# Side-chain swaps in a minibinder against a Thermoprotei nucleotidyltransferase domain

An exposed loop proline, met by two binder helices, marked the modelled binding site on the target, a nucleotidyltransferase domain-containing protein from Thermoprotei. The site also took in acidic residues and a pair of lysines.

Target sequence: MERIAEERREMRERVIREVKVFAKSLREVLGSITVVLVGSYARGDFNEWSDIDLLIIVAEADPNPLKRYDKILDLLVKYSLPIEPIIVTKGEFLKGLKKKNPLFMEAIKLGVILCDDLKLLTTDHSRMLYTNGTNTCHKRSVYYNEQ

Starting minibinder, 79 residues: DDEDEEDRRNRRAIEAYIKQLIRELLGRVGSDVHIDDDDPFDEDKFLRIAKRYRRDKDPEVKALARLALRLLKLLRVYQ

The two are predicted to dock like this:
Amino acid sequence: MERIAEERREMRERVIREVKVFAKSLREVLGSITVVLVGSYARGDFNEWSDIDLLIIVAEADPNPLKRYDKILDLLVKYSLPIEPIIVTKGEFLKGLKKKNPLFMEAIKLGVILCDDLKLLTTDHSRMLYTNGTNTCHKRSVYYNEQ
Amino acid sequence: DDEDEEDRRNRRAIEAYIKQLIRELLGRVGSDVHIDDDDPFDEDKFLRIAKRYRRDKDPEVKALARLALRLLKLLRVYQ
Repeated sequence: MERIAEERREMRERVIREVKVFAKSLREVLGSITVVLVGSYARGDFNEWSDIDLLIIVAEADPNPLKRYDKILDLLVKYSLPIEPIIVTKGEFLKGLKKKNPLFMEAIKLGVILCDDLKLLTTDHSRMLYTNGTNTCHKRSVYYNEQ
Repeated sequence: DDEDEEDRRNRRAIEAYIKQLIRELLGRVGSDVHIDDDDPFDEDKFLRIAKRYRRDKDPEVKALARLALRLLKLLRVYQ
């Protein structure tokens, strides 16, 4: 029991370290971005078959979301990790938060911030964690400060 | 509004591409499961099919399954 729990924590920490390196490579290709680990590795319920889900937020991108992956295909091949990228624009992210899109709400509540060049997530980090414990993680409080 | 229309267009384009990938995948593996152009989009069915083949030994089948899974995840952006 204790050994298995320790092995899982070590695996998750290793994945986080490795995807931080990948996020640096993404920034070299895409410029200023926000990258958030989401999905089972963020929640902690991953297994050995789980993908490493990365939400990648860019300021602007091709309006056709299917064409956005062309720039990072070589990078994905170079890394042998089971990384599954989701590329969205800042506009799409903010709109999705207003609509309480489950993917974006999970990113806010449970996501592991790998980088935040767009300043979407880190400004209110302490406020999100410590405001009475019962509310506020579900809101875009960081965004409201920019008004 | 216009932004909702853009989401619907993107959703439809992604759904059509997923259906195409799943049909090609099923053809390559010789499955008797048939997906008609007129069938409604069935996210749970396509997710199950893509997950079944994502570690297939045939690299072309594996690539189709993994791309379908990526697009199924992307689709959630435009709901």

Nothing was measured in a laboratory: all structures were predicted, and each effect was judged from the computed interface. Every design carried swaps in the binder and was compared with the reference, the best design up to that point, initially the starting sequence.

## Design 1

Alanine in place of Arg70, threonine in place of Lys73 and histidine in place of Tyr78, all in helix 3, sharply lowered predicted affinity. Salt bridges to target Asp51, Asp53 and Glu84 disappeared, as did hydrogen bonds to target Arg68 and Glu92, and the binder shifted. New packing by Ala70 and a hydrogen bond from Thr73 apparently could not compensate.

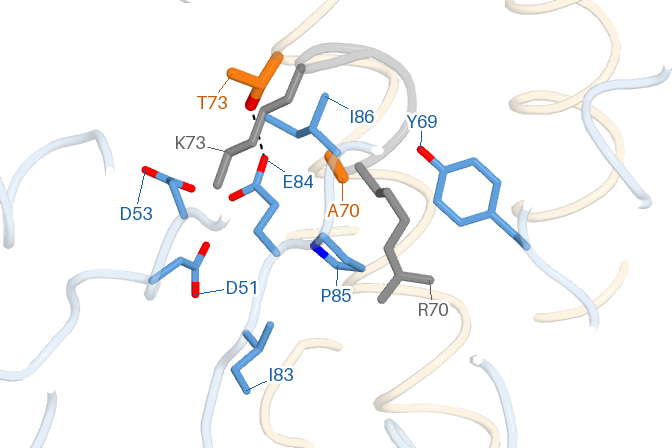
Binder Arg70 and Lys73 (gray) and their replacements, alanine and threonine (orange), with target Asp51, Asp53 and Glu84 (blue). Dashes in these pictures mark polar contacts in a single prediction; some don't hold up in repeat predictions, and the text doesn't count them.

## Design 2

With valine in place of Tyr17, tryptophan in place of Arg54 and tyrosine in place of Arg55, predicted affinity was essentially unchanged. Packing against target Leu66 faded at position 17, and position 54 lost its salt bridge to target Asp51, suggesting that both were dispensable. Tyr55 still rested against target Trp49.

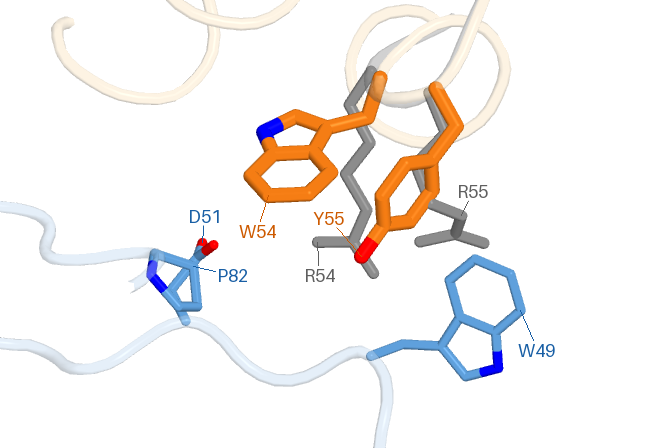
Tryptophan and tyrosine in place of binder Arg54 and Arg55, near target Trp49 and Asp51.

## Design 3

Methionine in place of Ile14 and isoleucine in place of Tyr17, both in helix 1, were predicted to destabilize the complex greatly. Position 14 left target Leu66, while Ile17 lay against target Pro65 and Leu66. The binder moved and its Lys73 lost target Asp51, so side-chain shape here may have influenced how it was seated.

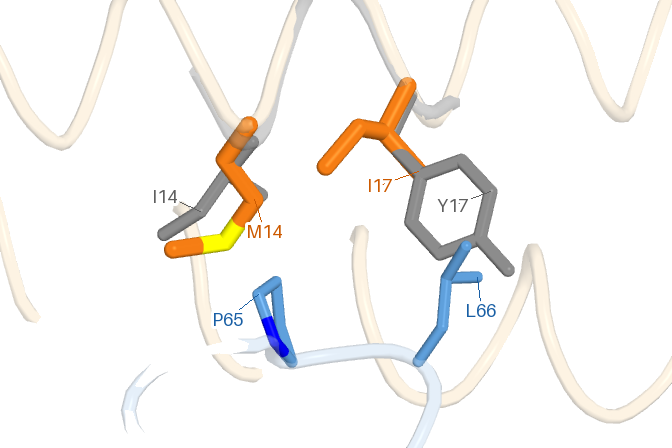
Methionine and isoleucine in place of binder Ile14 and Tyr17, by target Pro65 and Leu66, with the old binder superposed on the new pose.

## Design 4

Glutamate in place of Arg70, leucine in place of Lys73 and valine in place of Leu74 made predicted affinity fall steeply. The binder could not be placed reliably, leaving its new contacts unknown. Removing two positive charges and adding a negative one opposite the target's acidic patch was a plausible cause.

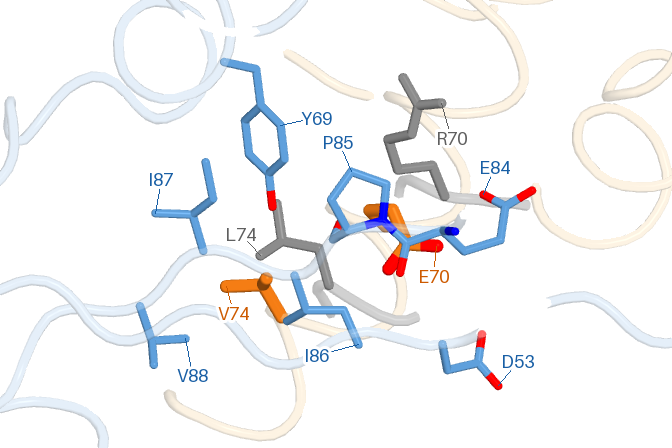
Glutamate and valine in place of binder Arg70 and Leu74, with target Tyr69 and Glu84.

## Design 5

With tyrosine in place of Asn10, valine in place of Arg70 and arginine in place of Lys73, the complex was predicted to be far less stable. No dependable binding geometry emerged. Position 73 stayed positive, but valine could not reproduce the salt bridge to target Glu84, and tyrosine may have crowded target Pro65.

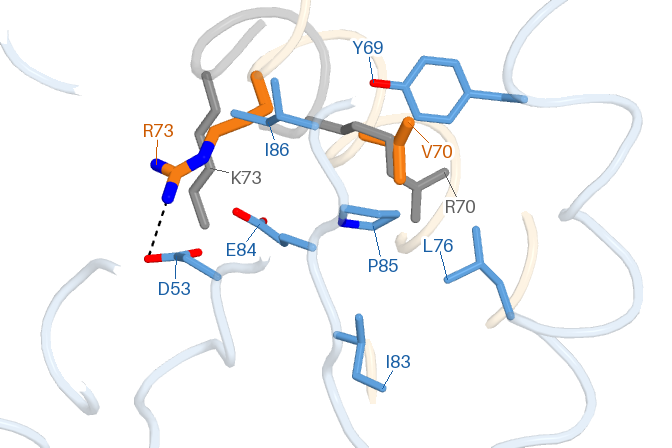
Valine and arginine in place of binder Arg70 and Lys73, with target Asp53, Tyr69 and Glu84.

## Design 6

This design had tyrosine in place of Glu6, isoleucine in place of Leu71 and glutamate in place of Lys73. Predicted affinity fell sharply. Tyr6 gained a hydrogen bond to target Glu92, and Ile71 kept contact with target Leu66. The likelier cause was the charge reversal at 73, which removed the salt bridges to target Asp51 and Asp53.

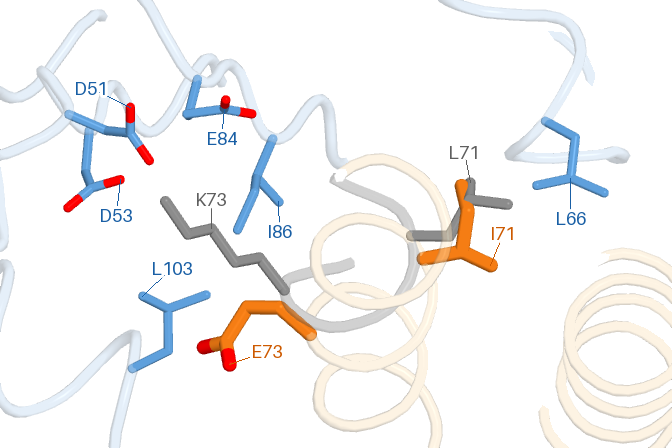
Isoleucine and glutamate in place of binder Leu71 and Lys73, near target Asp51, Asp53 and Leu66.

## Design 7

Glutamate in place of Asp7 and histidine in place of Tyr17 left predicted affinity about level. The longer acid preserved the salt bridges to target Lys95 and Lys99. His17 only grazed target Leu66, again suggesting that the tyrosine's packing contributed little.

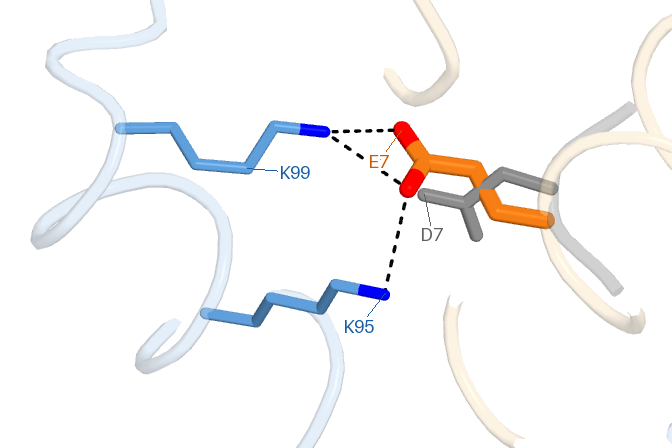
Glutamate in place of binder Asp7, with target Lys95 and Lys99.

## Design 8

Tyrosine in place of Asp4, glutamate in place of Arg70 and alanine in place of Leu74 were predicted to destabilize the complex severely. The modelled arrangement was too uncertain to interpret. The old residues had engaged target Lys99, Glu84 and Pro65, respectively, so charge pairing and packing probably both suffered.

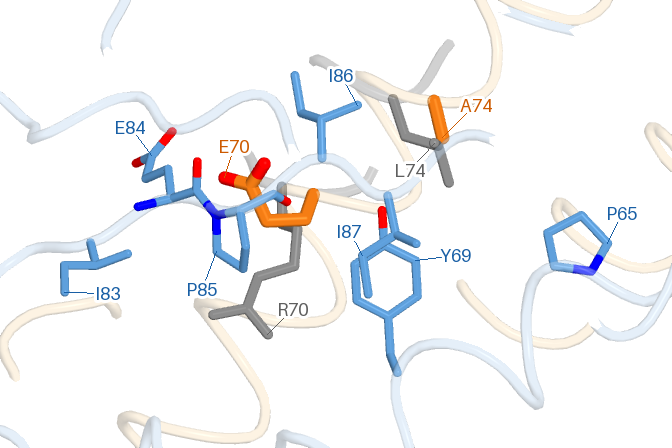
Glutamate and alanine in place of binder Arg70 and Leu74, with target Pro65, Tyr69 and Glu84.

## Design 9

With glutamine in place of each of Glu3, Ile14 and Leu74, predicted affinity fell far below the reference. Gln74 stayed against target Pro65 and added hydrogen bonds to target Tyr69 and the Ile87 backbone. However, position 14 left target Leu66, and binder Tyr78 lost target Pro65 and Arg68. The polar gains seemingly did not repay the lost packing.

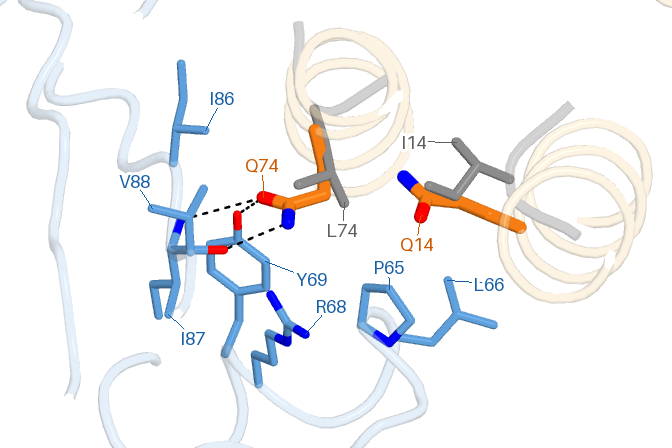
Glutamines in place of binder Ile14 and Leu74, near target Pro65, Leu66, Tyr69 and Ile87.

## Design 10

Asparagine in place of Lys73 and histidine in place of Arg76 lowered predicted affinity. His76 retained the hydrogen bond to target Asn101, which used the binder's backbone. Neutral Asn73 still touched target Ile86 but could not form salt bridges to the two aspartates, probably the main cost.

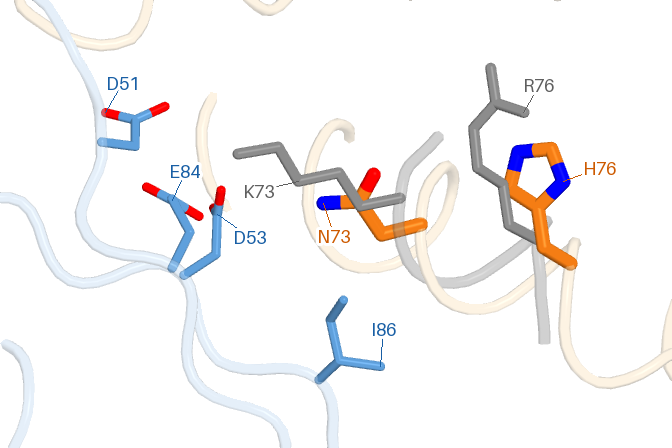
Asparagine and histidine in place of binder Lys73 and Arg76, with target Asp51, Asp53 and Ile86.

## Design 11

Lysine in place of Glu6 and asparagine in place of Arg70 brought a large fall in predicted affinity. Position 6 had little target contact before or after. Asn70 hydrogen-bonded to the backbone of target Pro85, giving up the arginine's contacts with target Tyr69 and Glu84. Binder Lys73 and Leu74 also lost partners, suggesting a wider disturbance along helix 3.

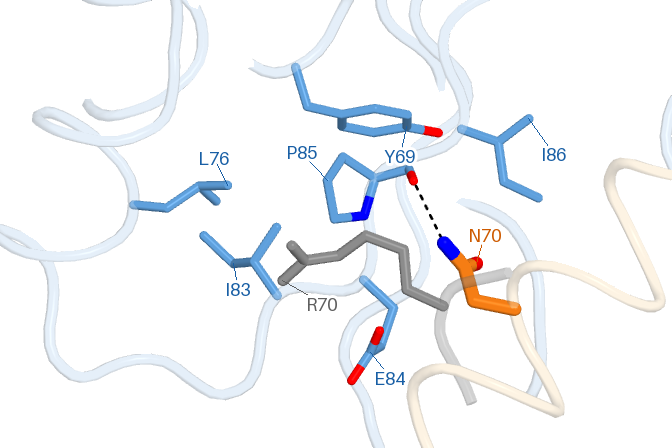
Asparagine in place of binder Arg70, near target Tyr69, Glu84 and Pro85.

## Design 12

Leucine in place of Lys73 and arginine in place of Leu74 were predicted to destabilize the complex strongly. Leu73 packed against target Glu84 and Ile86 but had no charge to offer the aspartates. Arg74 paired with target Glu92, yet sat near target Arg68, where repulsion was likely. The binder shifted, and helix 1 lost its packing against target Pro65 and Leu66.

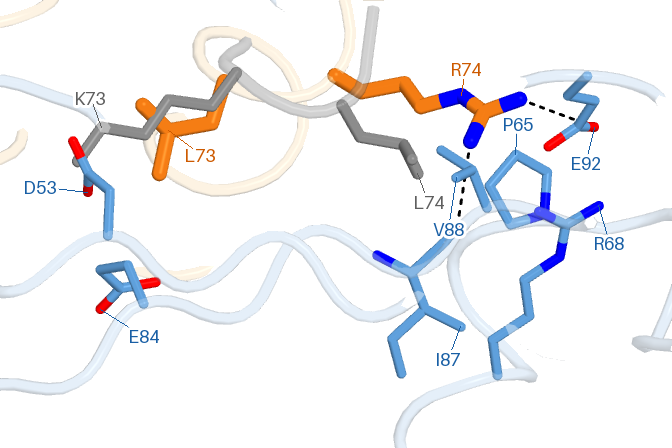
Leucine and arginine in place of binder Lys73 and Leu74, with target Asp53, Arg68 and Glu92.

## Design 13

With valine in place of Ile35 and histidine in place of Leu74, predicted affinity rose, and this design became the reference. Loop position 35 made no lasting target contact. His74 kept the leucine's packing against target Pro65, reached target Arg68 and hydrogen-bonded to target Tyr69. A compact polar ring plausibly suited this partly polar surface, although neither swap was tested alone. Elsewhere, binder Lys51 gained a salt bridge to target Asp51, while Arg70 lost its bridge to target Glu84.

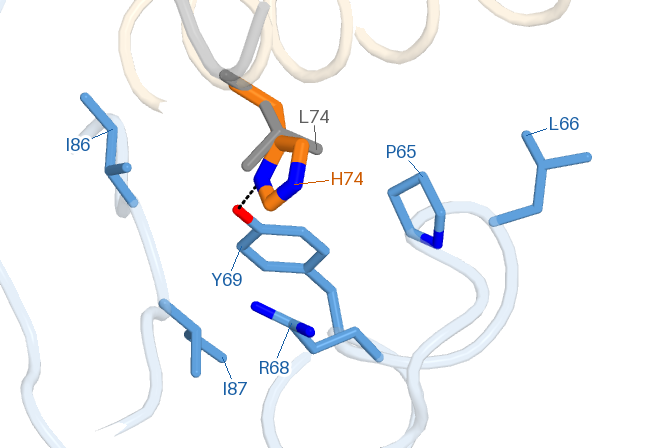
Histidine in place of binder Leu74, near target Pro65, Arg68 and Tyr69.

## Design 14

Leucine in place of Arg55, with histidine in place of both Leu69 and Lys73, sent predicted affinity far below the new reference. No trustworthy placement was found. Binder Leu69 and Lys73 had both lain against target Glu84, and a shorter, mostly neutral histidine was unlikely to sustain the lysine's salt bridges.

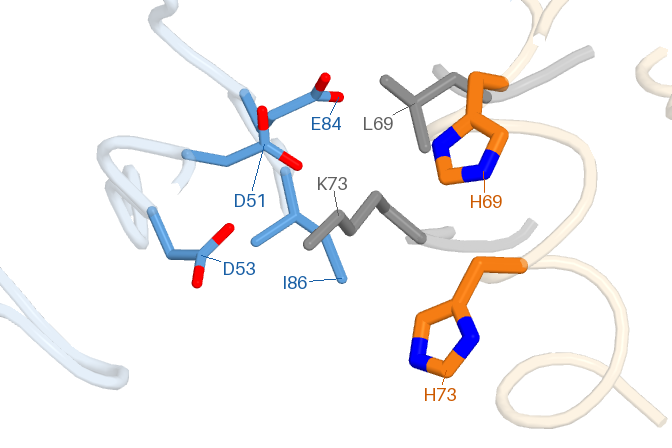
Histidines in place of binder Leu69 and Lys73, with target Asp51, Asp53 and Glu84.

## Design 15

Tryptophan in place of Glu3, tyrosine in place of Arg54 and tryptophan in place of His74 were predicted to destabilize the complex. Trp3 gained packing against target Lys95 and Lys99, while Tyr54 reduced the salt bridge with target Asp51 to a hydrogen bond. Bulky Trp74 kept target Pro65 but traded target Arg68 and Tyr69 for Glu92 and the Ile87 backbone, possibly a poorer fit.

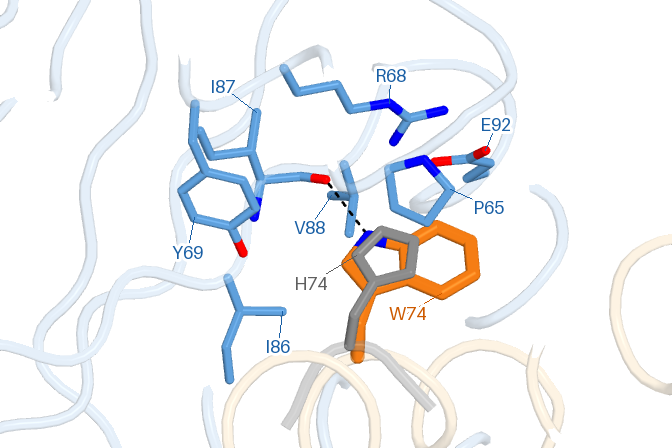
Tryptophan in place of binder His74, near target Pro65, Tyr69, Ile87 and Glu92.

## Design 16

This design carried tyrosine in place of Lys51, histidine in place of Lys73 and tyrosine in place of Val77. Predicted affinity fell steeply, and the binder's position became uncertain. Both lysines had paired with target Asp51, and tyrosine may have been too large where valine had met target Val88.

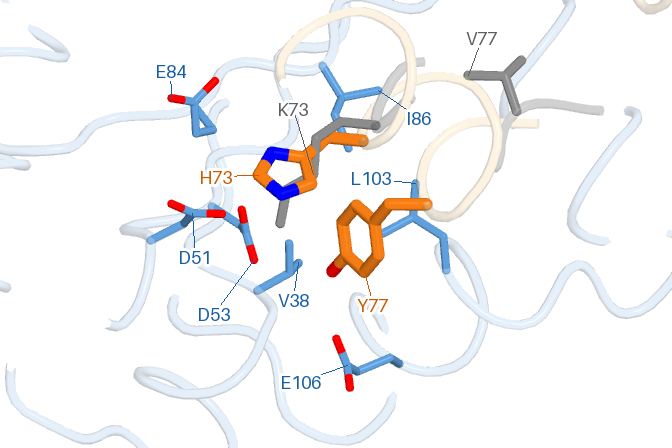
Histidine and tyrosine in place of binder Lys73 and Val77, superposed on the earlier pose, with target Asp51, Asp53 and Leu103.

## Design 17

Alanine in place of Arg12, valine in place of Ile18 and arginine in place of Lys45 were predicted to stabilize the complex, and all were kept. These positions in helices 1 and 2 had no persistent target contact before or after, so the contacts did not explain the gain.

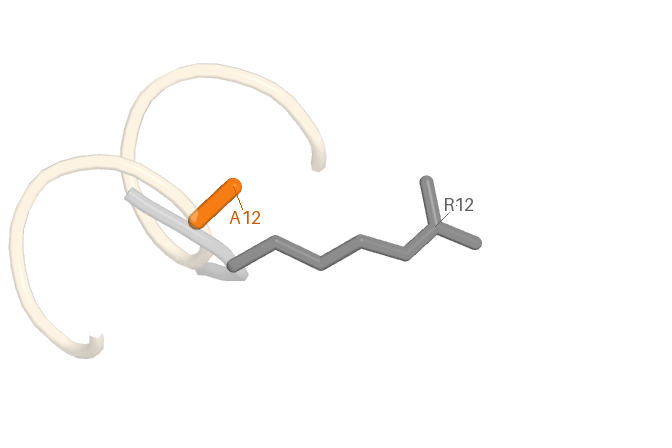
Alanine in place of binder Arg12, with no target residue near enough to draw.

## What the predictions favored

Design 17 was the best overall, exceeding the start in predicted affinity and carrying Ala12, Val18, Val35, Arg45 and His74.

Final sequence: DDEDEEDRRNRAAIEAYVKQLIRELLGRVGSDVHVDDDDPFDEDRFLRIAKRYRRDKDPEVKALARLALRLLKHLRVYQ

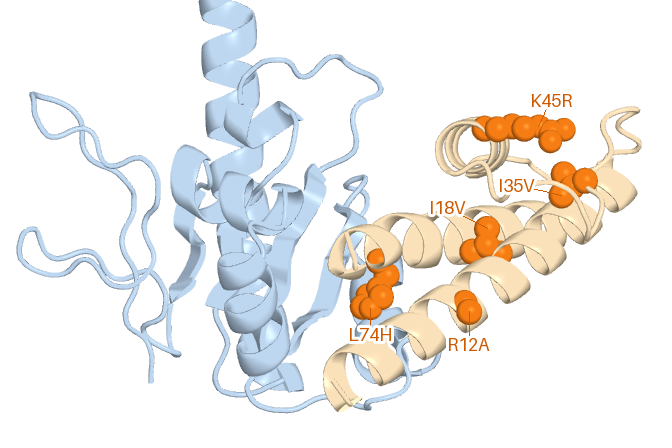
The final complex, with the target pale blue, the binder pale orange and side chains differing from the start as orange spheres.

Binder helix 3 carried most of the confidently modelled interface. The predictions favored lysine at 73, bridging target Asp51 and Asp53, and arginine at 70, lying against target Tyr69. Every design replacing either lost predicted affinity, though always alongside other swaps. At 74 they favored histidine, combining packing against target Pro65 and Arg68 with a hydrogen bond to target Tyr69. Glutamine made that bond too in a much poorer design, so the bond alone was no guarantee.

Around this core, the favored design kept nonpolar Ile14, Leu71 and Val77 against target Pro65, Leu66 and Val88, and acids at 4 and 7 facing target Lys99 and Lys95. Binder positions 17, 54 and 55 tolerated some variation. The predictions argued against removing or reversing the charges at 70 and 73 and, less firmly, against replacing Ile14 or putting small aliphatic, very bulky or positively charged side chains at 74.